Side-chain preferences of a nanobody against a Sphingomonas DUF3617 family protein

This site on a DUF3617 family protein from Sphingomonas posed a problem of mixed chemistry. Its strands displayed methionine, leucine and tyrosine among polar and charged side chains, with acidic loops alongside. A binder had to cover the greasy parts without depriving the polar groups of both water and partners.

Target sequence: MRSMVWAPALAGLVVLASCGSEPAPPPKDEAPETLAPGLYELTSEVTAVSSTDNSTPATSLKQGDKSTVRACVSKDGPASELFAETPADKCEVKNSYVRYGRISAQMSCKREGLSGDVMPAMMGSFRADSFEGEITTLTYLTKDGDYRMNRKISAKRVGDCPA

Starting nanobody: QVQLVESGGGLVQAGGSLRLSCAASGFISDINDSAWYRQAPGKQRELVAAINFLGFPKYADFVKGRFTISRGNAKNTVYLQMNSLSVEDTAVYYCATYVEDPSGIARKYWGQGTQVTVSS

Backbone model:
Amino acid sequence: MRSMVWAPALAGLVVLASCGSEPAPPPKDEAPETLAPGLYELTSEVTAVSSTDNSTPATSLKQGDKSTVRACVSKDGPASELFAETPADKCEVKNSYVRYGRISAQMSCKREGLSGDVMPAMMGSFRADSFEGEITTLTYLTKDGDYRMNRKISAKRVGDCPA
Amino acid sequence: QVQLVESGGGLVQAGGSLRLSCAASGFISDINDSAWYRQAPGKQRELVAAINFLGFPKYADFVKGRFTISRGNAKNTVYLQMNSLSVEDTAVYYCATYVEDPSGIARKYWGQGTQVTVSS
């Protein structure tokens, strides 16, 4: 949150307090307490991918690749499908935090054919019906193919999830 | 450019404890993630524990709650507290640190290793 804009108009109340559109974290222009449950559409872009062991990364994604996925956010947090690198990954959310405008999720994913885990970590911010942030993925393989990947993401509520 | 030095290994009786340290020197910035691996004679290297940039730890199944990975205050040191050691924990322990440059390219650096020997 942020800075404030000064207006010269006399008729209005000038509010100095505490706030701002310039690039700072919020007062409160109150971060919402929770993220609304529902169906979200998440878009992502791979912003970086590189080998961490001087090998070919064990992923087919390249910098600039984009994707869109729809999955649910429940009162317990986002479904792991929102953050998985591919639909075929089998992911488990190991830890998450969704409160006061901050969102994070730690995942452990299994990918067929890999000799270890793919570990996405998401961190970002949310409003009542949207969130944005970055996913940093590191792998812990026992064979060649270790990589680090960054994805920039944004998500918006587009409806209700099925009962 | 980054150099990692492990310390704290040695000989210990079964049931005992050791605390391994990994100190990074040289150019130290943007160290995001760190890990401990081990390799016993004749075996493949295996992950023991990792800690990511958010401080979230991951442990191999064989750890069974006996080890704890942590960072020092300045984030240039990573520790592995090892309790309830058994003979099967005998190995050379290596730290690895992942350093990301400003363009998003991560490099993995390894230490030289520290020997842990658990006697029965």

All structures and binding outcomes here were computed, not measured. Numbering runs sequentially along each chain and follows no antibody scheme.

In the starting model, binder A35, L47, A50 and Y98 gathered around target Y140. In CDR2, binder F53, L54 and F56 lay across the target's strands. Binder D33, K58 and K108 formed salt bridges with target R148, D117 and D146, respectively. This design was the first running best, and each mutant was built on whichever design held that place at the time.

1. The binder bearing E100D and S103G was predicted to stick to the target about as well as the running best. In CDR3, E100 had only grazed target R148, whereas the shorter aspartate formed a salt bridge with it. Binder position 103 had no lasting contact either way. The new ion pair may have done little more than repay the cost of shedding water, and neither change was kept.

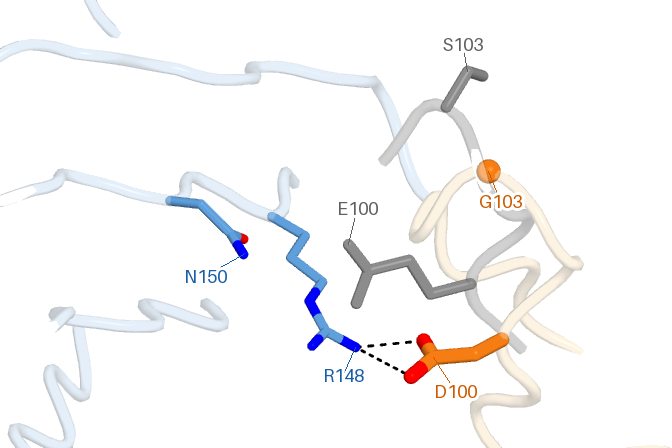
E100D and S103G near target R148 and N150, with old side chains in gray, new ones in orange and target residues in blue. The close-ups each come from a single predicted structure, whose polar contacts are dashed; the text follows the consensus of the predictions, so the two can differ.

2. When G104N and A106R were modeled, the complex was destabilized. Binder A106 in CDR3 had rested against target R148, and arginine kept that contact while bringing two positive charges together. Binder position 104 made no steady contact before or after. Repulsion was a plausible cause, although the two changes were not tested separately.

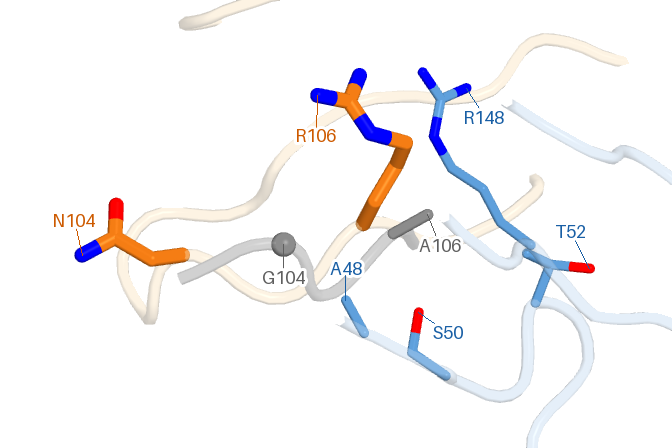
A106R and G104N with target A48, S50, T52 and R148.

3. The K108R change seemed to help predicted binding. The CDR3 lysine had lain against target T52 and paired with target D146. Arginine preserved both contacts and added a hydrogen bond to the T52 backbone, while binder K58 came to touch target Y140. The broad guanidinium group probably served the acid and the backbone together better than a single amine could. This mutant became the running best.

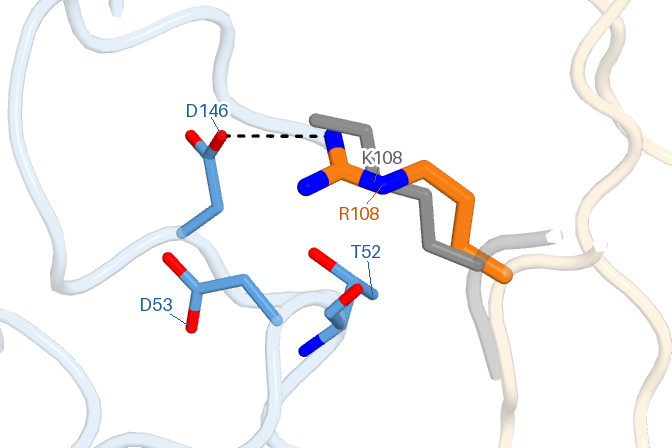
K108R with target T52, D53 and D146.

4. The binder was modified through L54E and I105F, and its predicted affinity fell sharply. Glutamate in CDR2 still met target M123, as leucine had, but put a charge against a nonpolar side chain, which was the likelier problem. In CDR3, I105 had skimmed target S50, and phenylalanine only skimmed target S50 and Q63. The binder shifted, losing contacts that included the salt bridge from its D33 to target R148.

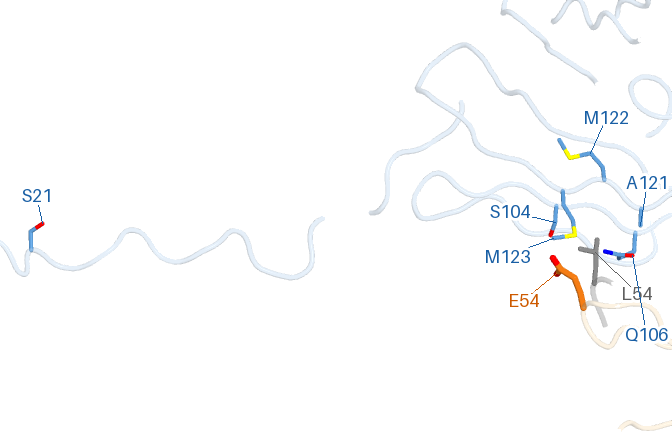
L54E with target Q106, A121, M123 and their neighbors.

5. With G104L, the modeled binder held the target far less firmly. The CDR3 glycine had brushed target S50, while leucine found no steady partner. The binder moved, and the hydrogen bond from its A106 backbone to target S50 disappeared, as did the contact between its K58 and target Y140. A bulky hydrophobic residue may have altered how the loop sat, though the direct contacts explained little.

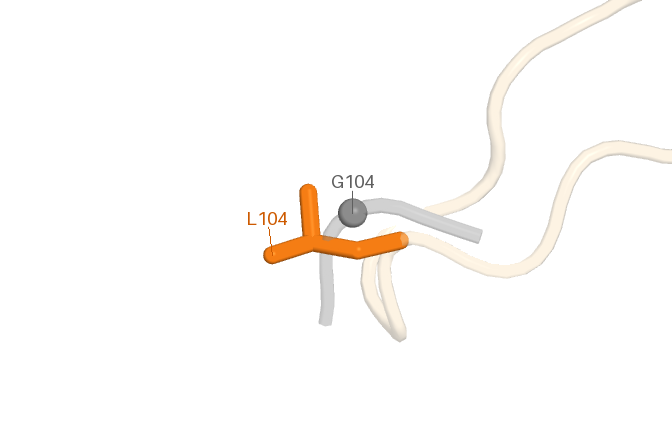
G104L, with no target residue close enough to be drawn.

6. The binder bearing L54K was predicted to stick far worse than the running best. Leucine had covered target M123, but lysine made no lasting contact. The binder settled differently, and its neighboring F53 left target T136. Since mutants with either charge at binder position 54 fared badly, the simplest reading was that this methionine favored a nonpolar partner.

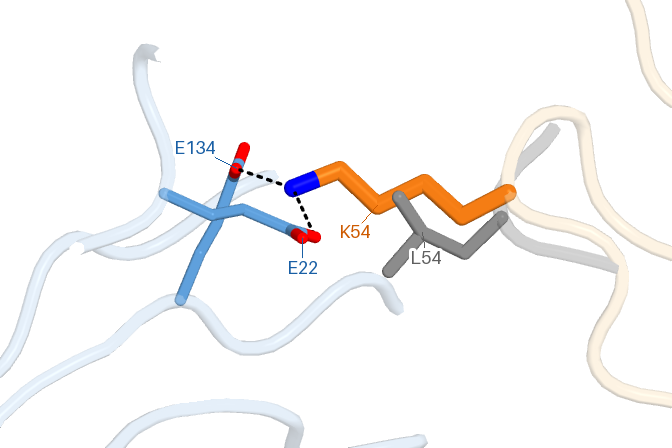
L54K with target E22 and E134, the old binder overlaid on the new pose.

7. When N52H was modeled, the complex was strongly destabilized. The CDR2 asparagine had hydrogen-bonded to target Q106, and histidine gave that up to lean on target A121. As the binder shifted, its R108 settled against target D146 but its K58 left target Y140. The ring was probably too bulky for a space that suited a small amide.

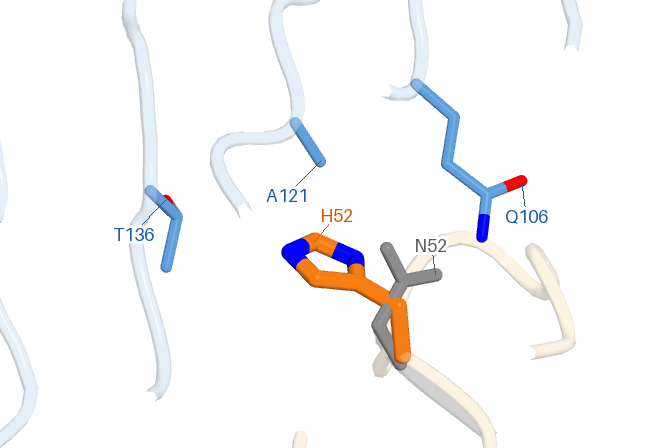
N52H with target Q106, A121 and T136.

8. The F56T change seemed to hurt predicted binding badly. The CDR2 phenylalanine had spanned target N95 and Q106, whereas threonine reached only Q106. The binder moved, and its A106 and R108 lost their hydrogen bonds to target S50 and T52. Aromatic rings can lie flat against polar side chains, and a small branched residue presumably could not supply that broad surface.

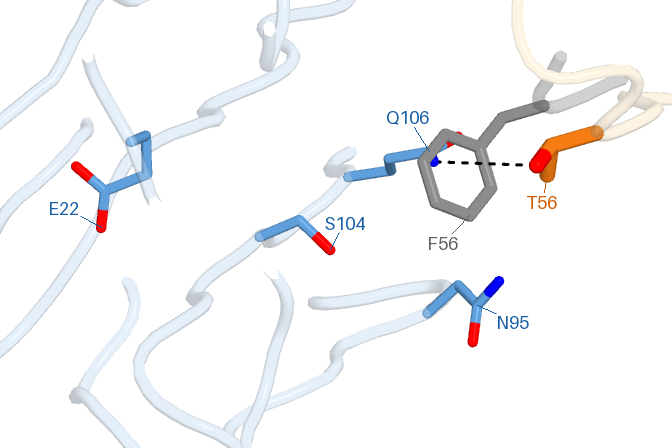
F56T with target E22, N95, S104 and Q106.

9. The binder was modified through K58Y and A106V, and its predicted affinity rose. In CDR2, K58 had paired with target D117 and touched target M119 and Y140, while tyrosine lay against target K94, S108 and M119. In CDR3, valine kept alanine's contact with target R148 and added target T52, but the backbone hydrogen bond to target S50 was lost. The binder resettled, with its D33 hydrogen-bonding to target Y140 and its A35 and Y98 closing on that ring. In exchange, binder D33 gave up target R148, and binder R108 lost its earlier contacts with target T52. Better packing may have outweighed the lost salt bridges, but neither change could be credited alone. Both joined K108R in the running best.

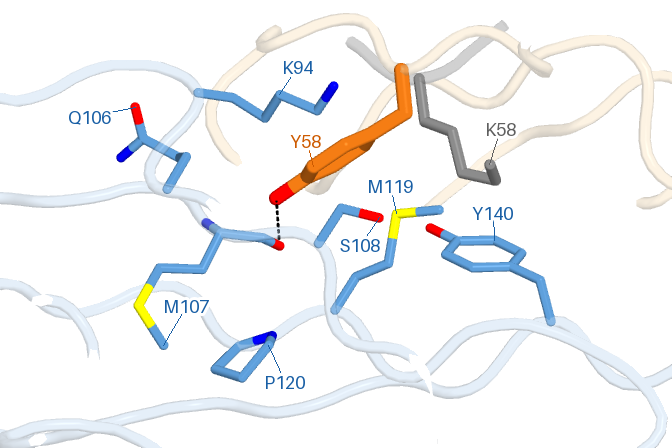
K58Y with target K94, S108, M119, Y140 and their neighbors.

10. With R107H, the modeled binder held the target about as firmly as before. The CDR3 arginine had hydrogen-bonded to target N54 and the backbone of target S51. Histidine merely grazed target T52, while binder R108 gained packing against target D53. The lost bonds apparently contributed little, perhaps because water could replace them. The change was not carried forward.

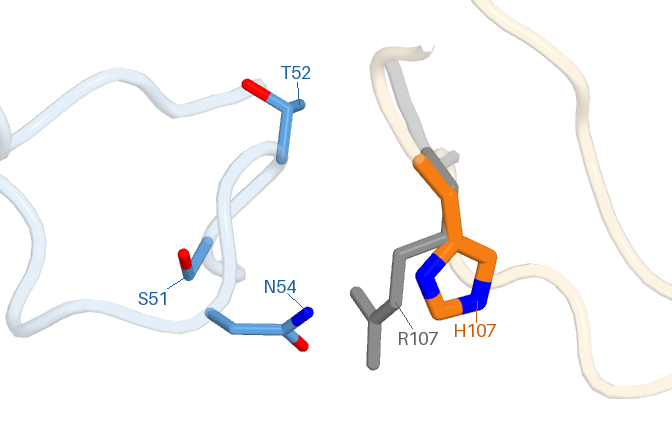
R107H with target S51, T52 and N54.

11. The binder bearing Y98N was predicted to stick worse than the running best. This CDR3 tyrosine had bridged target T52, L138 and Y140, and asparagine retained only T52. Binder R107 also lost its hydrogen bonds, and binder R108 its salt bridge with target D53. The large ring seemed both to cover the hydrophobic patch and to support the rest of the loop.

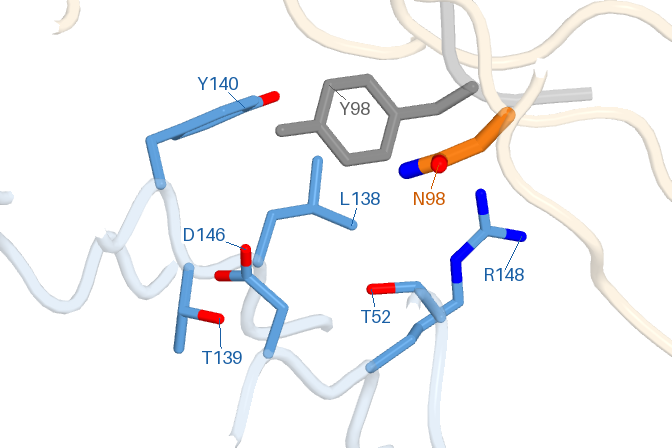
Y98N with target T52, L138, Y140 and their neighbors.

12. When G104D and V106L were modeled, the stability of the complex was essentially unaffected. Binder G104 had brushed target R148, and the aspartate hydrogen-bonded to it through its backbone. Leucine touched target T52 and R148 just as valine had. Contacts also appeared elsewhere, including binder Y37 with target Y140, without a net benefit. Glycine was evidently not indispensable in this setting, but the running best stayed as it was.

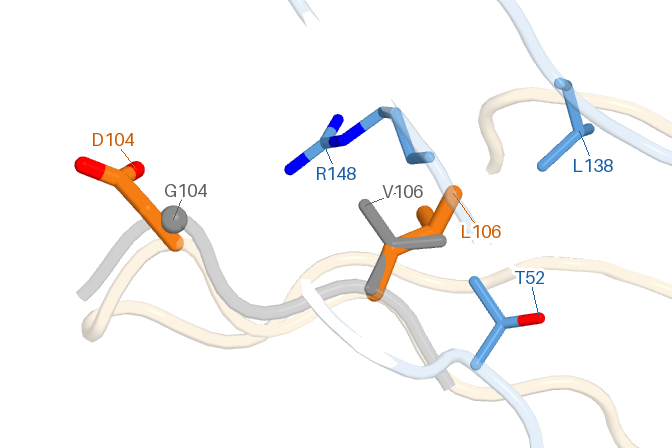
V106L and G104D with target T52, L138 and R148.

13. The R107K change seemed to do nothing appreciable to predicted binding. Lysine reproduced arginine's hydrogen bonds to target S51 and N54 and also rested on target T52. One long, positive hydrogen-bond donor appeared to stand in for another, and the running best kept its arginine.

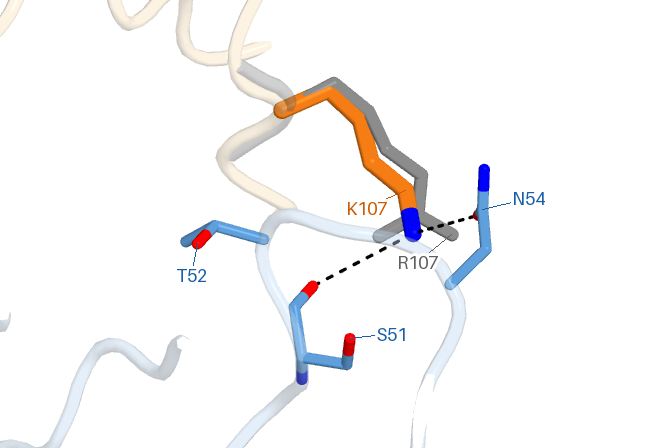
R107K with target S51, T52 and N54.

14. The binder was modified through G104S and R108F, and its predicted affinity fell steeply. Binder R108 had formed salt bridges with target D53 and D146, plus a backbone-to-backbone hydrogen bond with target T52. Phenylalanine kept only a glancing touch on T52, and serine lost glycine's faint contact with target R148. The binder shifted, its D33 turning from target Y140 back to R148. Removing the positive charge beside two acids was the likely cause, though the serine could have contributed.

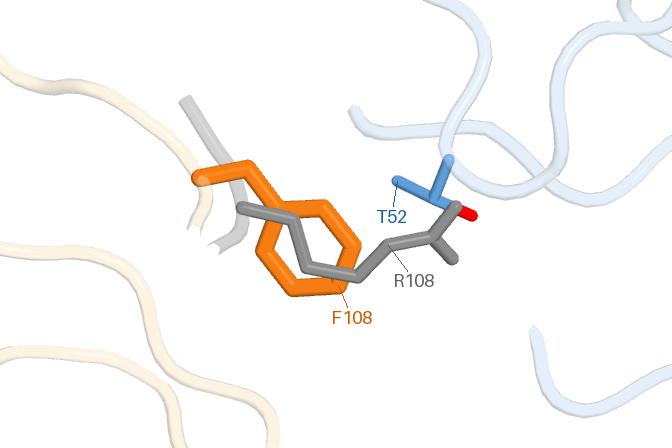
R108F with target T52, the old binder overlaid on the new pose.

15. With F53V, the modeled binder held the target less firmly. The CDR2 phenylalanine had sat against target T136, whereas valine made no steady contact. The other contacts held, which suggested a local loss: valine was hydrophobic but probably too short to reach across.

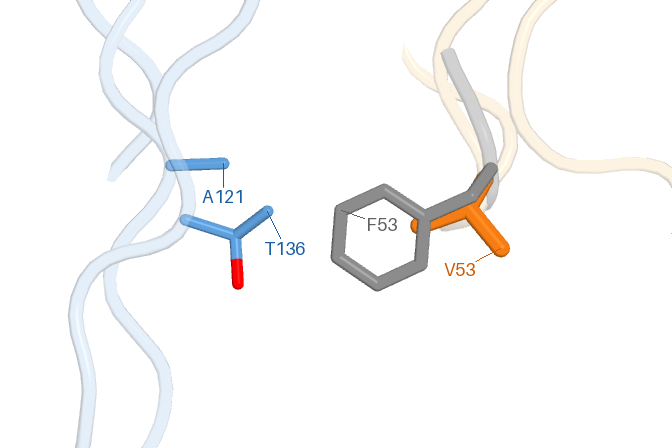
F53V with target A121 and T136.

16. The binder bearing N52M was predicted to stick worse than the running best. By this stage, binder N52 only lightly touched target Q106, A121 and Y140. Methionine pressed against target Q106 and M119, and binder F53 and L54 gained contacts, although binder F56 left target K94. The contacts did not readily explain the decline, but as with histidine, a larger side chain may have disturbed the seating of CDR2.

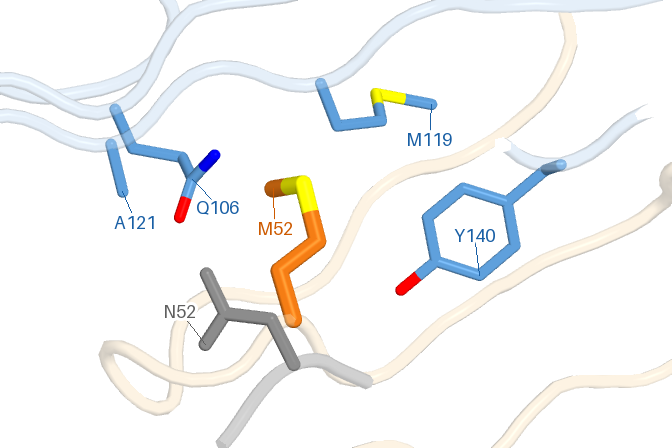
N52M with target Q106, M119, A121 and Y140.

17. When R107T was modeled, the complex was about as stable as before. Threonine gave up arginine's hydrogen bonds to target S51 and N54 and scarcely reached target T52. Together with the histidine and lysine mutants, this suggested that neither length nor charge mattered much here. The change was not kept.

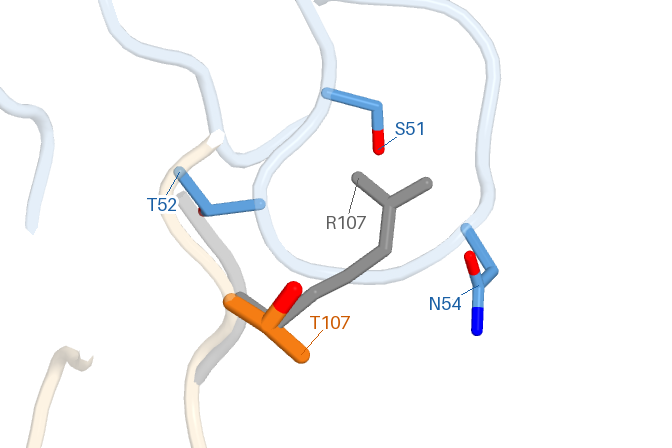
R107T with target S51, T52 and N54.

18. The Y98F and R108S changes together seemed to hurt predicted binding. Phenylalanine stayed on target T52 but exchanged tyrosine's contacts with target L138 and Y140 for R148. Serine hydrogen-bonded to the target T52 backbone, yet could not replace arginine's salt bridges with target D53 and D146. The binder also shifted, and its E100 lost a salt bridge with target R148. Either change, or both, could have been responsible.

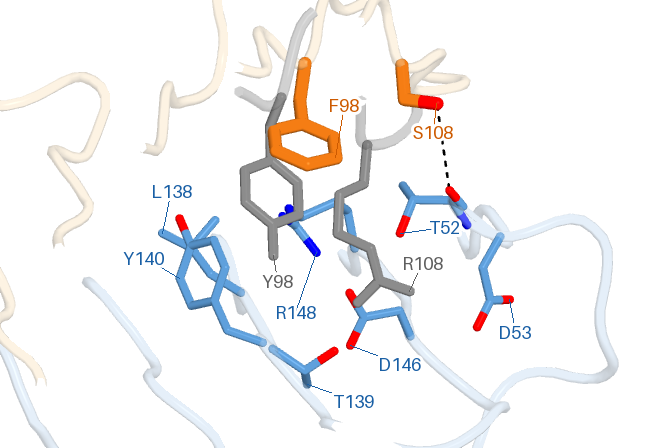
Y98F and R108S with target T52, D53, L138, Y140, D146 and R148.

The best design overall was mutant 9, which carried K58Y, A106V and K108R. It was predicted to bind far better than the start, and its interface was modeled with confidence.

Final sequence: QVQLVESGGGLVQAGGSLRLSCAASGFISDINDSAWYRQAPGKQRELVAAINFLGFPYYADFVKGRFTISRGNAKNTVYLQMNSLSVEDTAVYYCATYVEDPSGIVRRYWGQGTQVTVSS

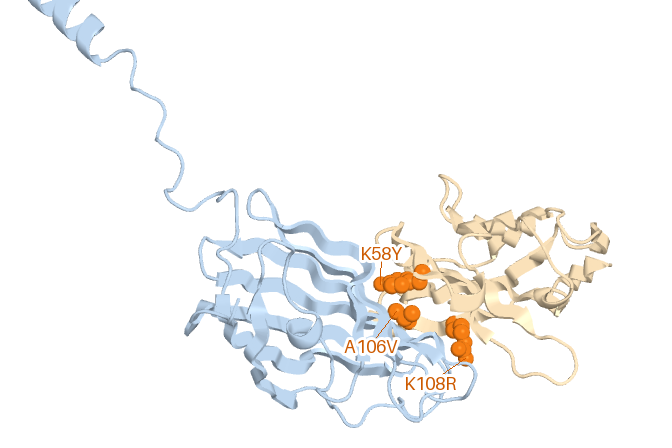
The whole final complex, with the target in pale blue, the binder in pale orange and the side chains changed by K58Y, A106V and K108R as orange spheres.

The predictions favored a binder that covered the strands with large, uncharged side chains. That meant F53 against target T136, L54 against target M123, F56 across target K94, N95 and Q106, and Y98 over target T52, L138 and Y140. Binder D33, A35, L47 and A50 also surrounded target Y140, although they were never varied. Binder Y58 and V106 were favored as a pair. Beside target D53 and D146, the preferred partner was arginine at binder position 108, while binder position 52 did best with a compact asparagine.

The predictions argued against shrinking the binder's aromatics at 53, 56 and 98, putting a charge at 54, enlarging 52 or placing leucine at 104. With less certainty, because the changes came in pairs, they also disfavored arginine at 106 and losing the positive charge at 108. Binder position 107 tolerated every replacement tried, even those that removed its hydrogen bonds to the target.